Shaping a nanobody against Amoebiasin-1

This site on Amoebiasin-1, from Entamoeba histolytica, posed a mixed chemical problem. Its strands offered backbone groups for hydrogen bonding among valines and acidic side chains, while a nearby loop presented the largely nonpolar rings of a proline and a tryptophan. A binder would have to cover greasy surface without depriving the polar groups of partners. Every structure and binding effect described here was computed, and none was measured in an experiment.

Target sequence: MSLTEDNNNTTITIAKGENKEIILHGNPTTGYSWVVDSCEGLSNTVEYVADQHAPGICGCGGKYHIKITGTQTGEGKIVLVYRRPWAPNANDRTFTLKVNVQ

Starting nanobody: ELQLVESGGGLVQAGGSLTVSCAASGFVSSIQQIGWSRQAPGKERELVAMINRFGYTFYADTVEGRFTISRDNAKNTLYLQMNSLKPEDTAMYYCVASARVRVGLTTTNKVYWGQGTQVTVSG

Modelled complex:
Amino acid sequence: MSLTEDNNNTTITIAKGENKEIILHGNPTTGYSWVVDSCEGLSNTVEYVADQHAPGICGCGGKYHIKITGTQTGEGKIVLVYRRPWAPNANDRTFTLKVNVQ
Amino acid sequence: ELQLVESGGGLVQAGGSLTVSCAASGFVSSIQQIGWSRQAPGKERELVAMINRFGYTFYADTVEGRFTISRDNAKNTLYLQMNSLKPEDTAMYYCVASARVRVGLTTTNKVYWGQGTQVTVSG
């Protein structure tokens, strides 16, 4: 079961070694990317998959797949920010998830 | 640490071309995005061009169609080919990268800047 933007600022519980996937919409052709701002108690990977669309259409965006794994029992947290890294803005979109790892 | 060293700046006449380079060293495998920012006298730094680790590029509207960003991963070198240069392109050009680093018990994203290379377009 994947998490989405609707799970922003929530808390979940997973077993140690359990995987969860976060799927966030973005368009890297705009210079913006979802990046991990901080991550504690969890491992993570980030991949991007462009959305499928009609032939000849490009630049339409896609989905960032952030896979997290509980590595340390206790309270974990991941914060993702949708930004241009050398031009941060206080209004940049964020995604925060607290993860209780059992 | 990641280090970024620019070269190739100089004086060029309007309408001319110039390539600037950025040599990256250190933990280059952690780079998430790398690109070029510029600062003209009396102005704020602006993002000029960027390439992320997935291969997607971005160009500022003011340079699109004239500038091309590329990189040679074997040499850990980033290039900016600048064509049809205008006096308005006169600026200090900085190589800039974001990379994942471990700070204490957390993983975070840190931004690294080069010292810059001056590009001056006359005429």
């Amino acid at each position: 079961m994947s998490l989405t933007e609707d799970n922003n600022n929530t808390t979940i519980t997973i077993a140690k070694g359990e995987n969860k996937e976060i799927i966030l919409h973005g368009n890297p052709t705009t210079g913006y990317s979802w990046v991990v701002d901080s991550c504690e108690g969890l491992s993570n990977t980030v991949e991007y998959v462009a959305d499928q669309h009609a032939p000849g259409i490009c630049g339409c965006g896609g989905k960032y797949h952030i896979k997290i794994t509980g590595t340390q029992t206790g309270e974990g947290k991941i914060v993702l920010v949708y930004r241009r890294p050398w031009a941060p803005n206080a209004n940049d979109r964020t995604f925060t998830l607290k993860v209780n790892v059992q | 640490e990641l280090q970024l060293v620019e070269s190739g700046g100089g004086l060029v006449q309007a309408g001319g071309s110039l390539t600037v380079s950025c040599a990256a060293s250190g933990f280059v495998s952690s780079i998430q995005q790398i690109g070029w920012s510029r600062q003209a006298p009396g102005k704020e730094r602006e993002l000029v061009a960027m390439i992320n680790r997935f291969g997607y590029t971005f160009y500022a509207d003011t340079v699109e169609g004239r500038f091309t960003i590329s990189r040679d991963n074997a040499k850990n070198t980033l290039y900016l080919q600048m064509n049809s240069l205008k006096p308005e392109d006169t600026a200090m050009y900085y190589c800039v990268a974001s990379a994942r680093v471990r700070v204490g018990l957390t993983t975070t994203n840190k931004v690294y800047w080069g010292q810059g290379t001056q590009v001056t377009v006359s005429g």

Residues are numbered sequentially along each chain, not by an antibody scheme. Every edit was made to the nanobody, on the best design so far, called the template.

Round 1 tried V96M in CDR3, where Val96 rested against the target's Trp86. Predicted binding was about the same, and the template stayed. Met96 also met Trp86, while the binder's Tyr56 lost touch with target Thr29. There seemed to be room for a longer nonpolar side chain, but no reward for it.

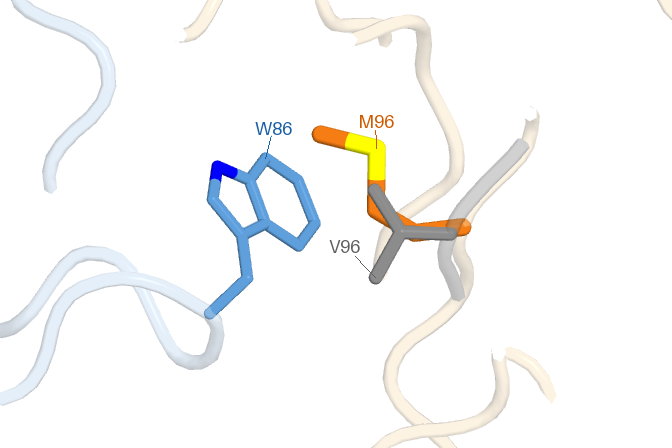
V96M beside target Trp86, with the old side chain in gray, the new one in orange and the target in blue. The close-ups each come from a single predicted structure, whose polar contacts are dashed; the description keeps to bonds found in a majority of the models.

In round 2, T106L replaced a CDR3 threonine that lay against target Glu40. The variant was predicted to bind more weakly and was dropped. It could not be placed reliably on the target, so its contacts were unknown. Leucine may have been a poorer neighbor for a carboxylate than the small, polar threonine.

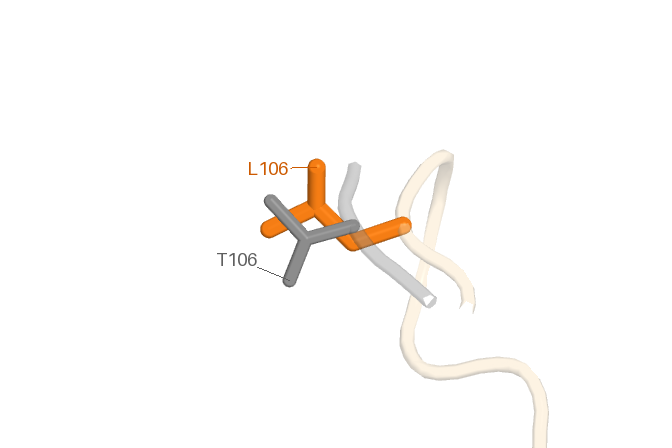
T106L, with the old binder laid onto the new pose and no target residue near enough to draw.

Round 3 made V96D, at the valine touching target Trp86. This was predicted to be harmful, and valine stayed. No dependable pose emerged. Since methionine had been tolerated, the likely cost was taking a charge out of water and setting it against an indole ring.

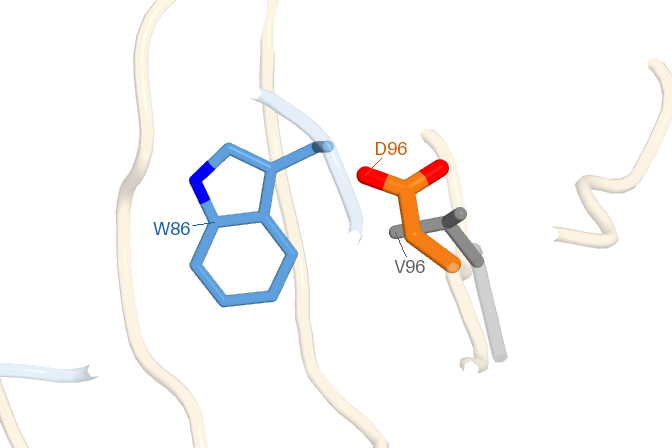
V96D and the target's Trp86.

Round 4 tested L105G in CDR3, where Leu105 only grazed target Cys39 and Glu40. The result was a predicted loss, and the edit was discarded. The pose was uncertain, and such faint starting contacts explained little. Glycine may have made the loop too flexible.

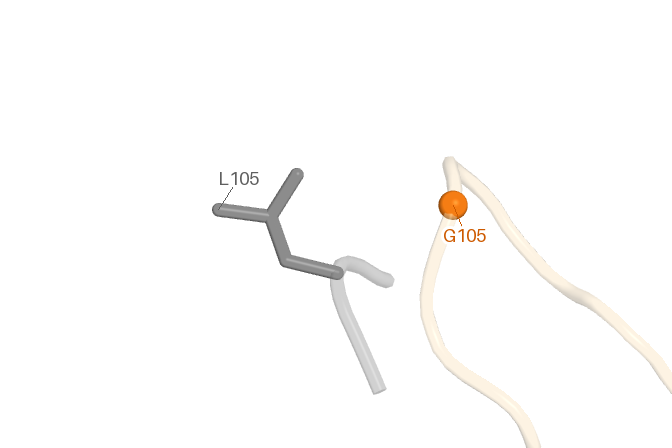
L105G, with the old binder overlaid on the new pose and no target residue within drawing range.

Round 5 combined T108K+N109S in CDR3. Thr108 had hydrogen-bonded to the backbone of target Asp37, and Asn109 had brushed target Val35, Val36 and Asp37. Weaker binding was predicted, so neither edit was kept. With two changes and no trustworthy structure, the cause stayed open, though a positive charge introduced near an acidic residue had clearly not guaranteed a benefit.

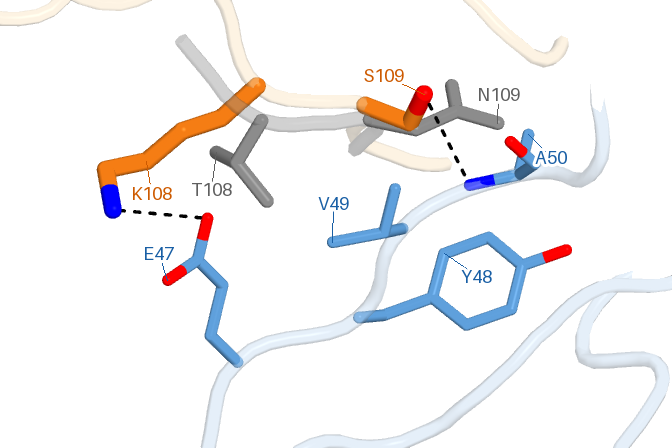
T108K+N109S, with the old binder laid onto the new pose and target Glu47, Tyr48, Val49 and Ala50 drawn.

Round 6 paired Y56L+T108R. Tyr56, in CDR2, had leaned on target Pro28, Thr29 and Tyr48, and Thr108 had bonded to the target's Asp37 backbone. The pair brought a predicted loss and was set aside. Its binding geometry was unresolved. Removing the aromatic ring could have mattered, as could placing a long cation at position 108 again, but neither was tested alone.

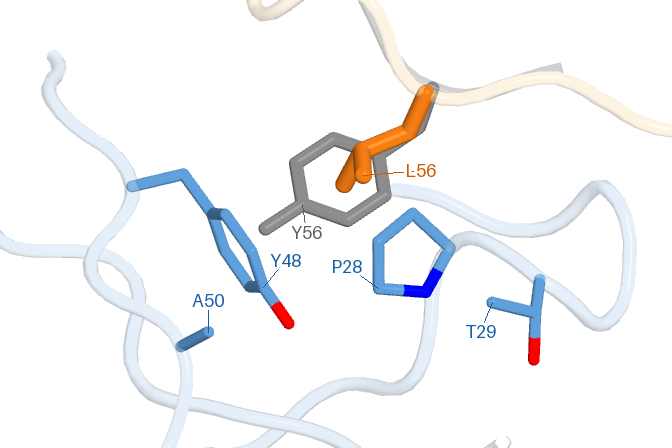
Y56L among target Pro28, Thr29, Tyr48 and Ala50.

Round 7 made I34L in CDR1, at a residue in only glancing contact with target Trp86. The swap was predicted to be harmless but no improvement, and the template was unchanged. Leu34 remained just as peripheral. Nearby contacts shifted, with the binder's Thr106 gaining a hydrogen bond to target Glu40 and its Gln33 leaving target Trp86, to no apparent net effect.

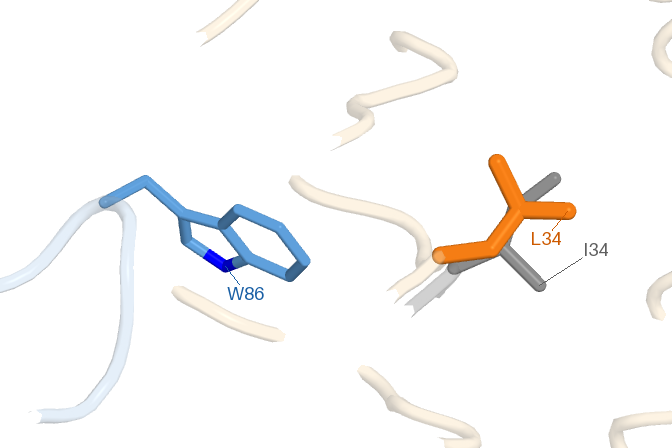
I34L near the target's Trp86.

Round 8 changed CDR2 with R53Q+F58T. Arg53 had hydrogen-bonded to the backbone of target Val46, and Phe58 had covered target Thr30, Gly31 and Arg84. This design was predicted to bind more weakly and went no further. No reliable pose was found. Shorter side chains may have left that surface less well covered, but the effect could not be assigned to either edit.

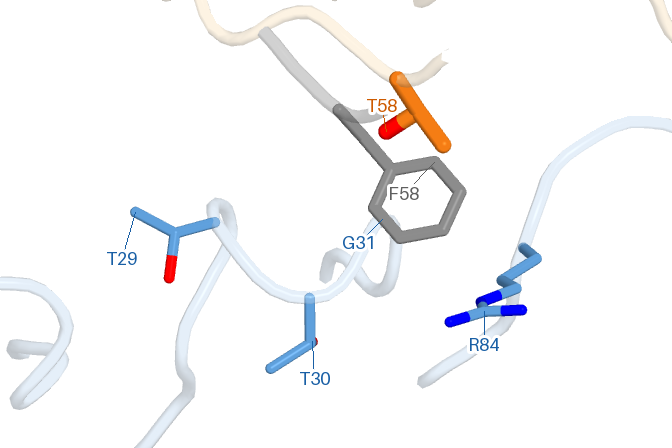
F58T with target Thr29, Thr30, Gly31 and Arg84.

In round 9, Y56M+F58D replaced two CDR2 rings, the first lying on target Pro28, Thr29 and Tyr48 and the second on target Thr30, Gly31 and Arg84. A slight predicted loss left the template in place. The new arrangement was uncertain. The rings perhaps helped to seat the loop, although the penalty for removing both was small.

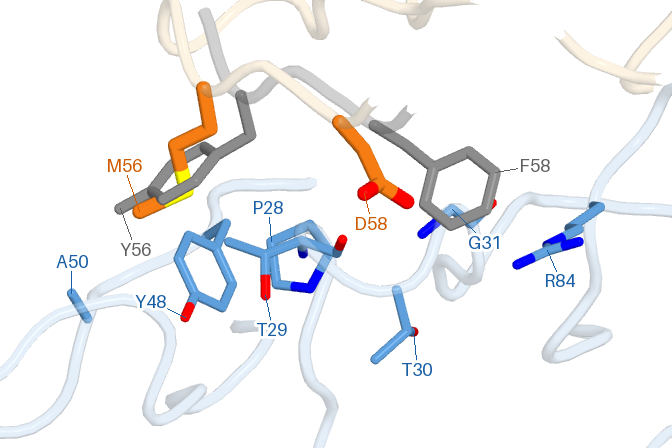
Y56M+F58D with target Pro28, Thr29, Thr30, Gly31, Tyr48, Ala50 and Arg84.

Round 10 tried N109Y, at the asparagine that skimmed target Val35, Val36 and Asp37. Predicted binding hardly moved, and the edit was not adopted. Tyr109 settled against target Val35, Arg83 and Pro85 and formed a main-chain hydrogen bond with Asp37. Among other shifts, the binder's Thr108 lost its bond to that aspartate and its Gln33 left target Trp86, so gains and losses may have cancelled.

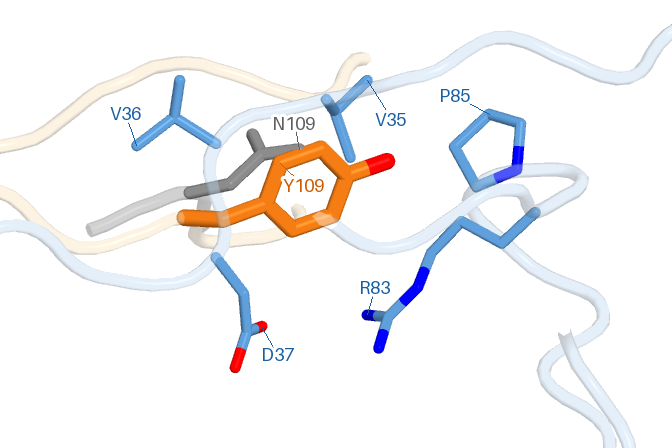
N109Y with target Val35, Val36, Asp37, Arg83 and Pro85.

Round 11 made F58N alone, at the ring covering target Thr30, Gly31 and Arg84. The edit was predicted to be roughly neutral, and Phe58 was retained. The variant had no well-defined pose, which made interpretation doubtful. Still, it cautioned against blaming rounds 8 and 9 simply on the missing phenylalanine.

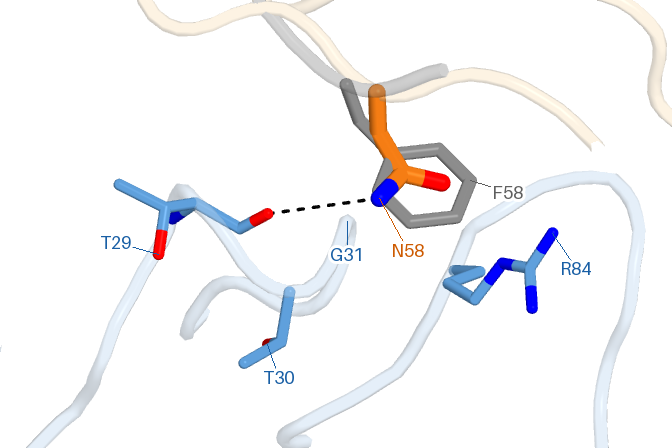
F58N with target Thr29, Thr30, Gly31 and Arg84.

Round 12 introduced R100Q+T107S in CDR3. Arg100 had hydrogen-bonded to target Asn44, and Thr107 had paired its backbone with that of target Cys39. The design was predicted to bind more tightly and became the template. Both bonds survived, and Gln100 also lay against target Val36. In CDR1, Gln32 and Gln33 came onto target Val35, and Gln32 bonded to the Val36 backbone. The binder gave up Gln33's contact with target Trp86 and Thr108's bond to target Asp37. A closer fit along the valine-bearing strand was a plausible reason, though neither edit could be credited separately.

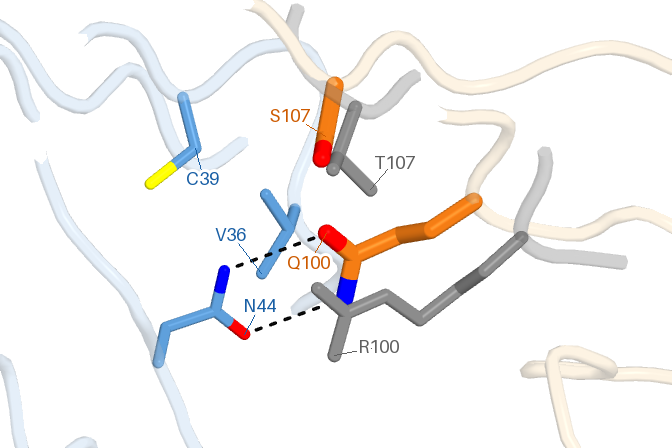
R100Q+T107S with target Val36, Cys39 and Asn44.

Round 13 tested L105R. In the new template, Leu105 touched target Gln72 and shared a backbone hydrogen bond with target Gly41. The edit was predicted to be helpful and was carried forward. Arg105 kept the backbone bond, lay along target Glu40 in a salt bridge, and hydrogen-bonded to target Gln72 and the Glu75 backbone. The binder's Ser37 also gained a hydrogen bond to target Trp86. Arginine's reach, charge and hydrogen-bond donors probably suited this polar, acidic patch in a way leucine could not.

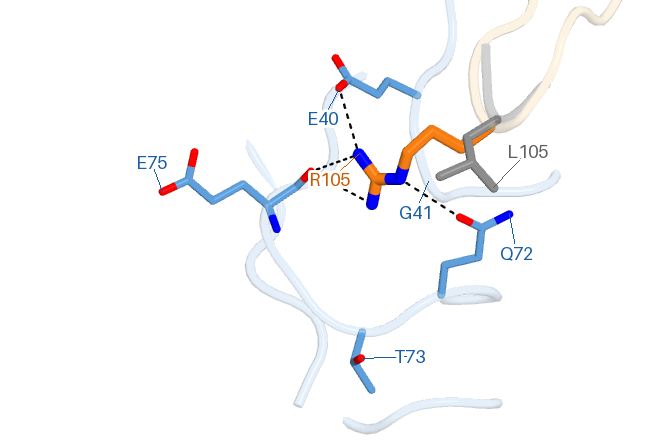
L105R with target Glu40, Gly41, Gln72, Thr73 and Glu75.

In round 14, R53F replaced the CDR2 arginine bonded to the backbone of target Val46. No real change in binding was predicted, and the template kept Arg53. Phe53 found no lasting partner, while the binder's Gln33 regained target Trp86 and its Tyr56 lost target Thr29. The arginine's hydrogen bond therefore looked dispensable, at least in this template.

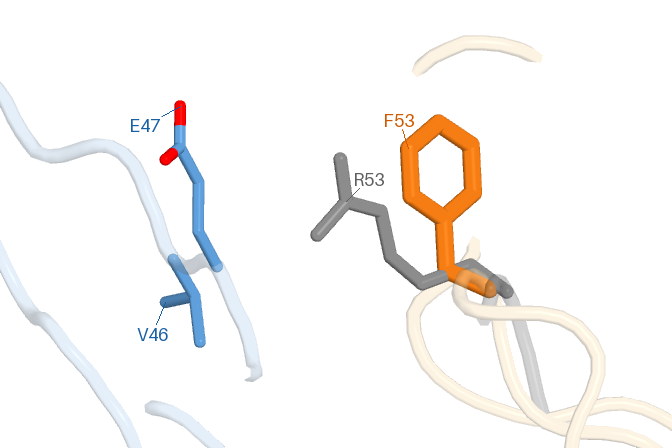
R53F with target Val46 and Glu47.

Round 15 made V96I, again at the valine against target Trp86. This was predicted to be harmless, without enough benefit to replace the template. Ile96 held the same contact. The binder's Gln33 gained a bond to the target's Arg83 backbone, but its Ser37 and Met50 lost their contacts with Trp86. Taken with methionine and aspartate, this suggested that nonpolar character mattered more here than exact shape.

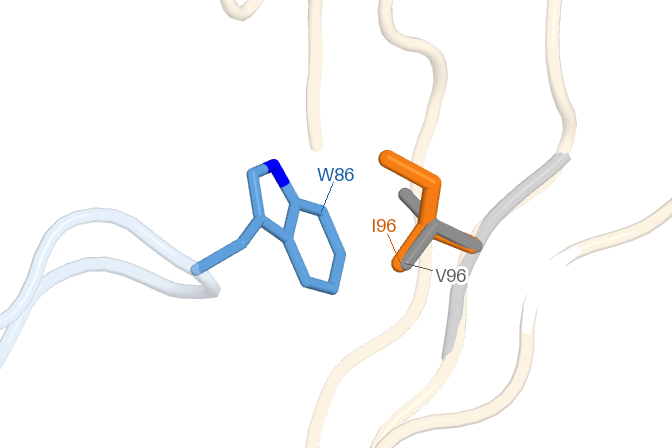
V96I beside the target's Trp86.

Round 16 combined Q32T+R105L. Gln32 had contacted target Val35 and Val36 and bonded to the Val36 backbone, while Arg105 had engaged target Glu40, Gly41, Gln72 and Glu75. The predicted loss was large, and both edits were rejected. Thr32 made no persistent contact, and Leu105 kept only the backbone bond to Gly41 and a touch on Gln72. Undoing round 13 probably explained part of the loss. Threonine's shorter reach may have added to it, but that edit was not isolated.

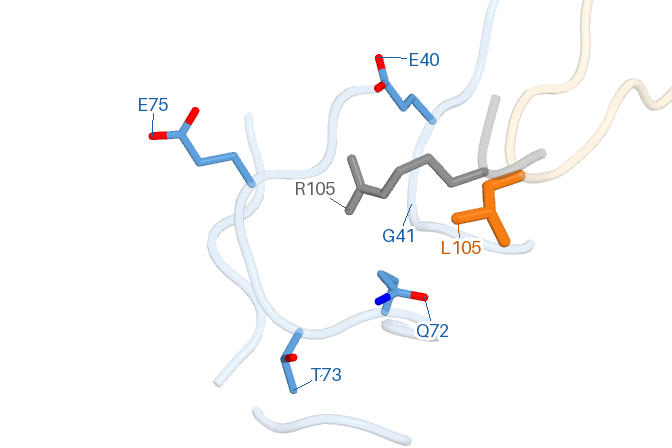
R105L with target Glu40, Gly41, Gln72, Thr73 and Glu75.

Round 17 tried M50V in CDR2, where Met50 sat against target Gly31, Pro85 and Trp86. A slight predicted gain made this the template. Val50 kept Pro85 and Trp86 but no longer reached Gly31. The binder's Asn52 took over from its Gln33 in hydrogen-bonding to target Ser33, and its Ser37 lost the bond to Trp86. A compact, less flexible side chain may have covered the two rings at lower cost, though the contacts alone did not explain the gain.

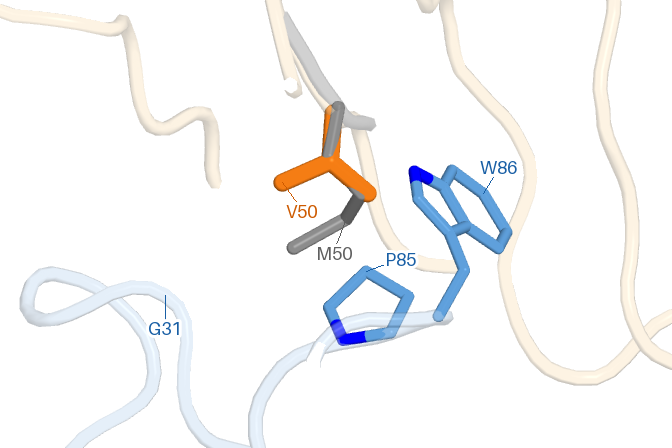
M50V with target Gly31, Pro85 and Trp86.

The best design overall carried M50V+R100Q+L105R+T107S. It was predicted to bind far more tightly than the starting nanobody, with moderate confidence in the modelled interface.

Final nanobody: ELQLVESGGGLVQAGGSLTVSCAASGFVSSIQQIGWSRQAPGKERELVAVINRFGYTFYADTVEGRFTISRDNAKNTLYLQMNSLKPEDTAMYYCVASAQVRVGRTSTNKVYWGQGTQVTVSG

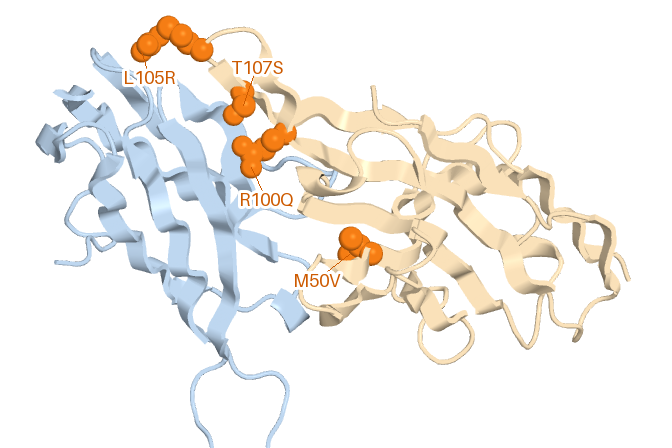
The whole final complex, with the target in pale blue, the binder in pale orange and the side chains changed from the start as orange spheres.

Along the target's strands, the predictions favored a CDR3 that paired backbone with backbone, joining binder positions 105, 107 and 109 to target Gly41, Cys39 and Asp37. The clearest side-chain preference was for arginine at 105. In the final model it still lay against target Glu40 and hydrogen-bonded to Gln72 and the Glu75 backbone, although the salt bridge was no longer evident. The binder's Gln100 and Ser107 were favored as a pair, with its Gln32 supplying a polar side chain long enough to reach target Val35 and Val36.

Around the target's Pro85 and Trp86, the predictions favored nonpolar cover from the binder's Leu47, Val50 and Val96, with isoleucine or methionine acceptable at 96. The binder's Phe54, Tyr56 and Phe58 covered the surface around target Tyr48 and Pro28 to Gly31, though none was shown to be essential, and position 53 tolerated losing its hydrogen bond. The changes to avoid, by these predictions, were aspartate at 96, glycine or a return to leucine at 105, and leucine at 106. Long positive side chains at 108 were also suspect, but only on the evidence of paired edits.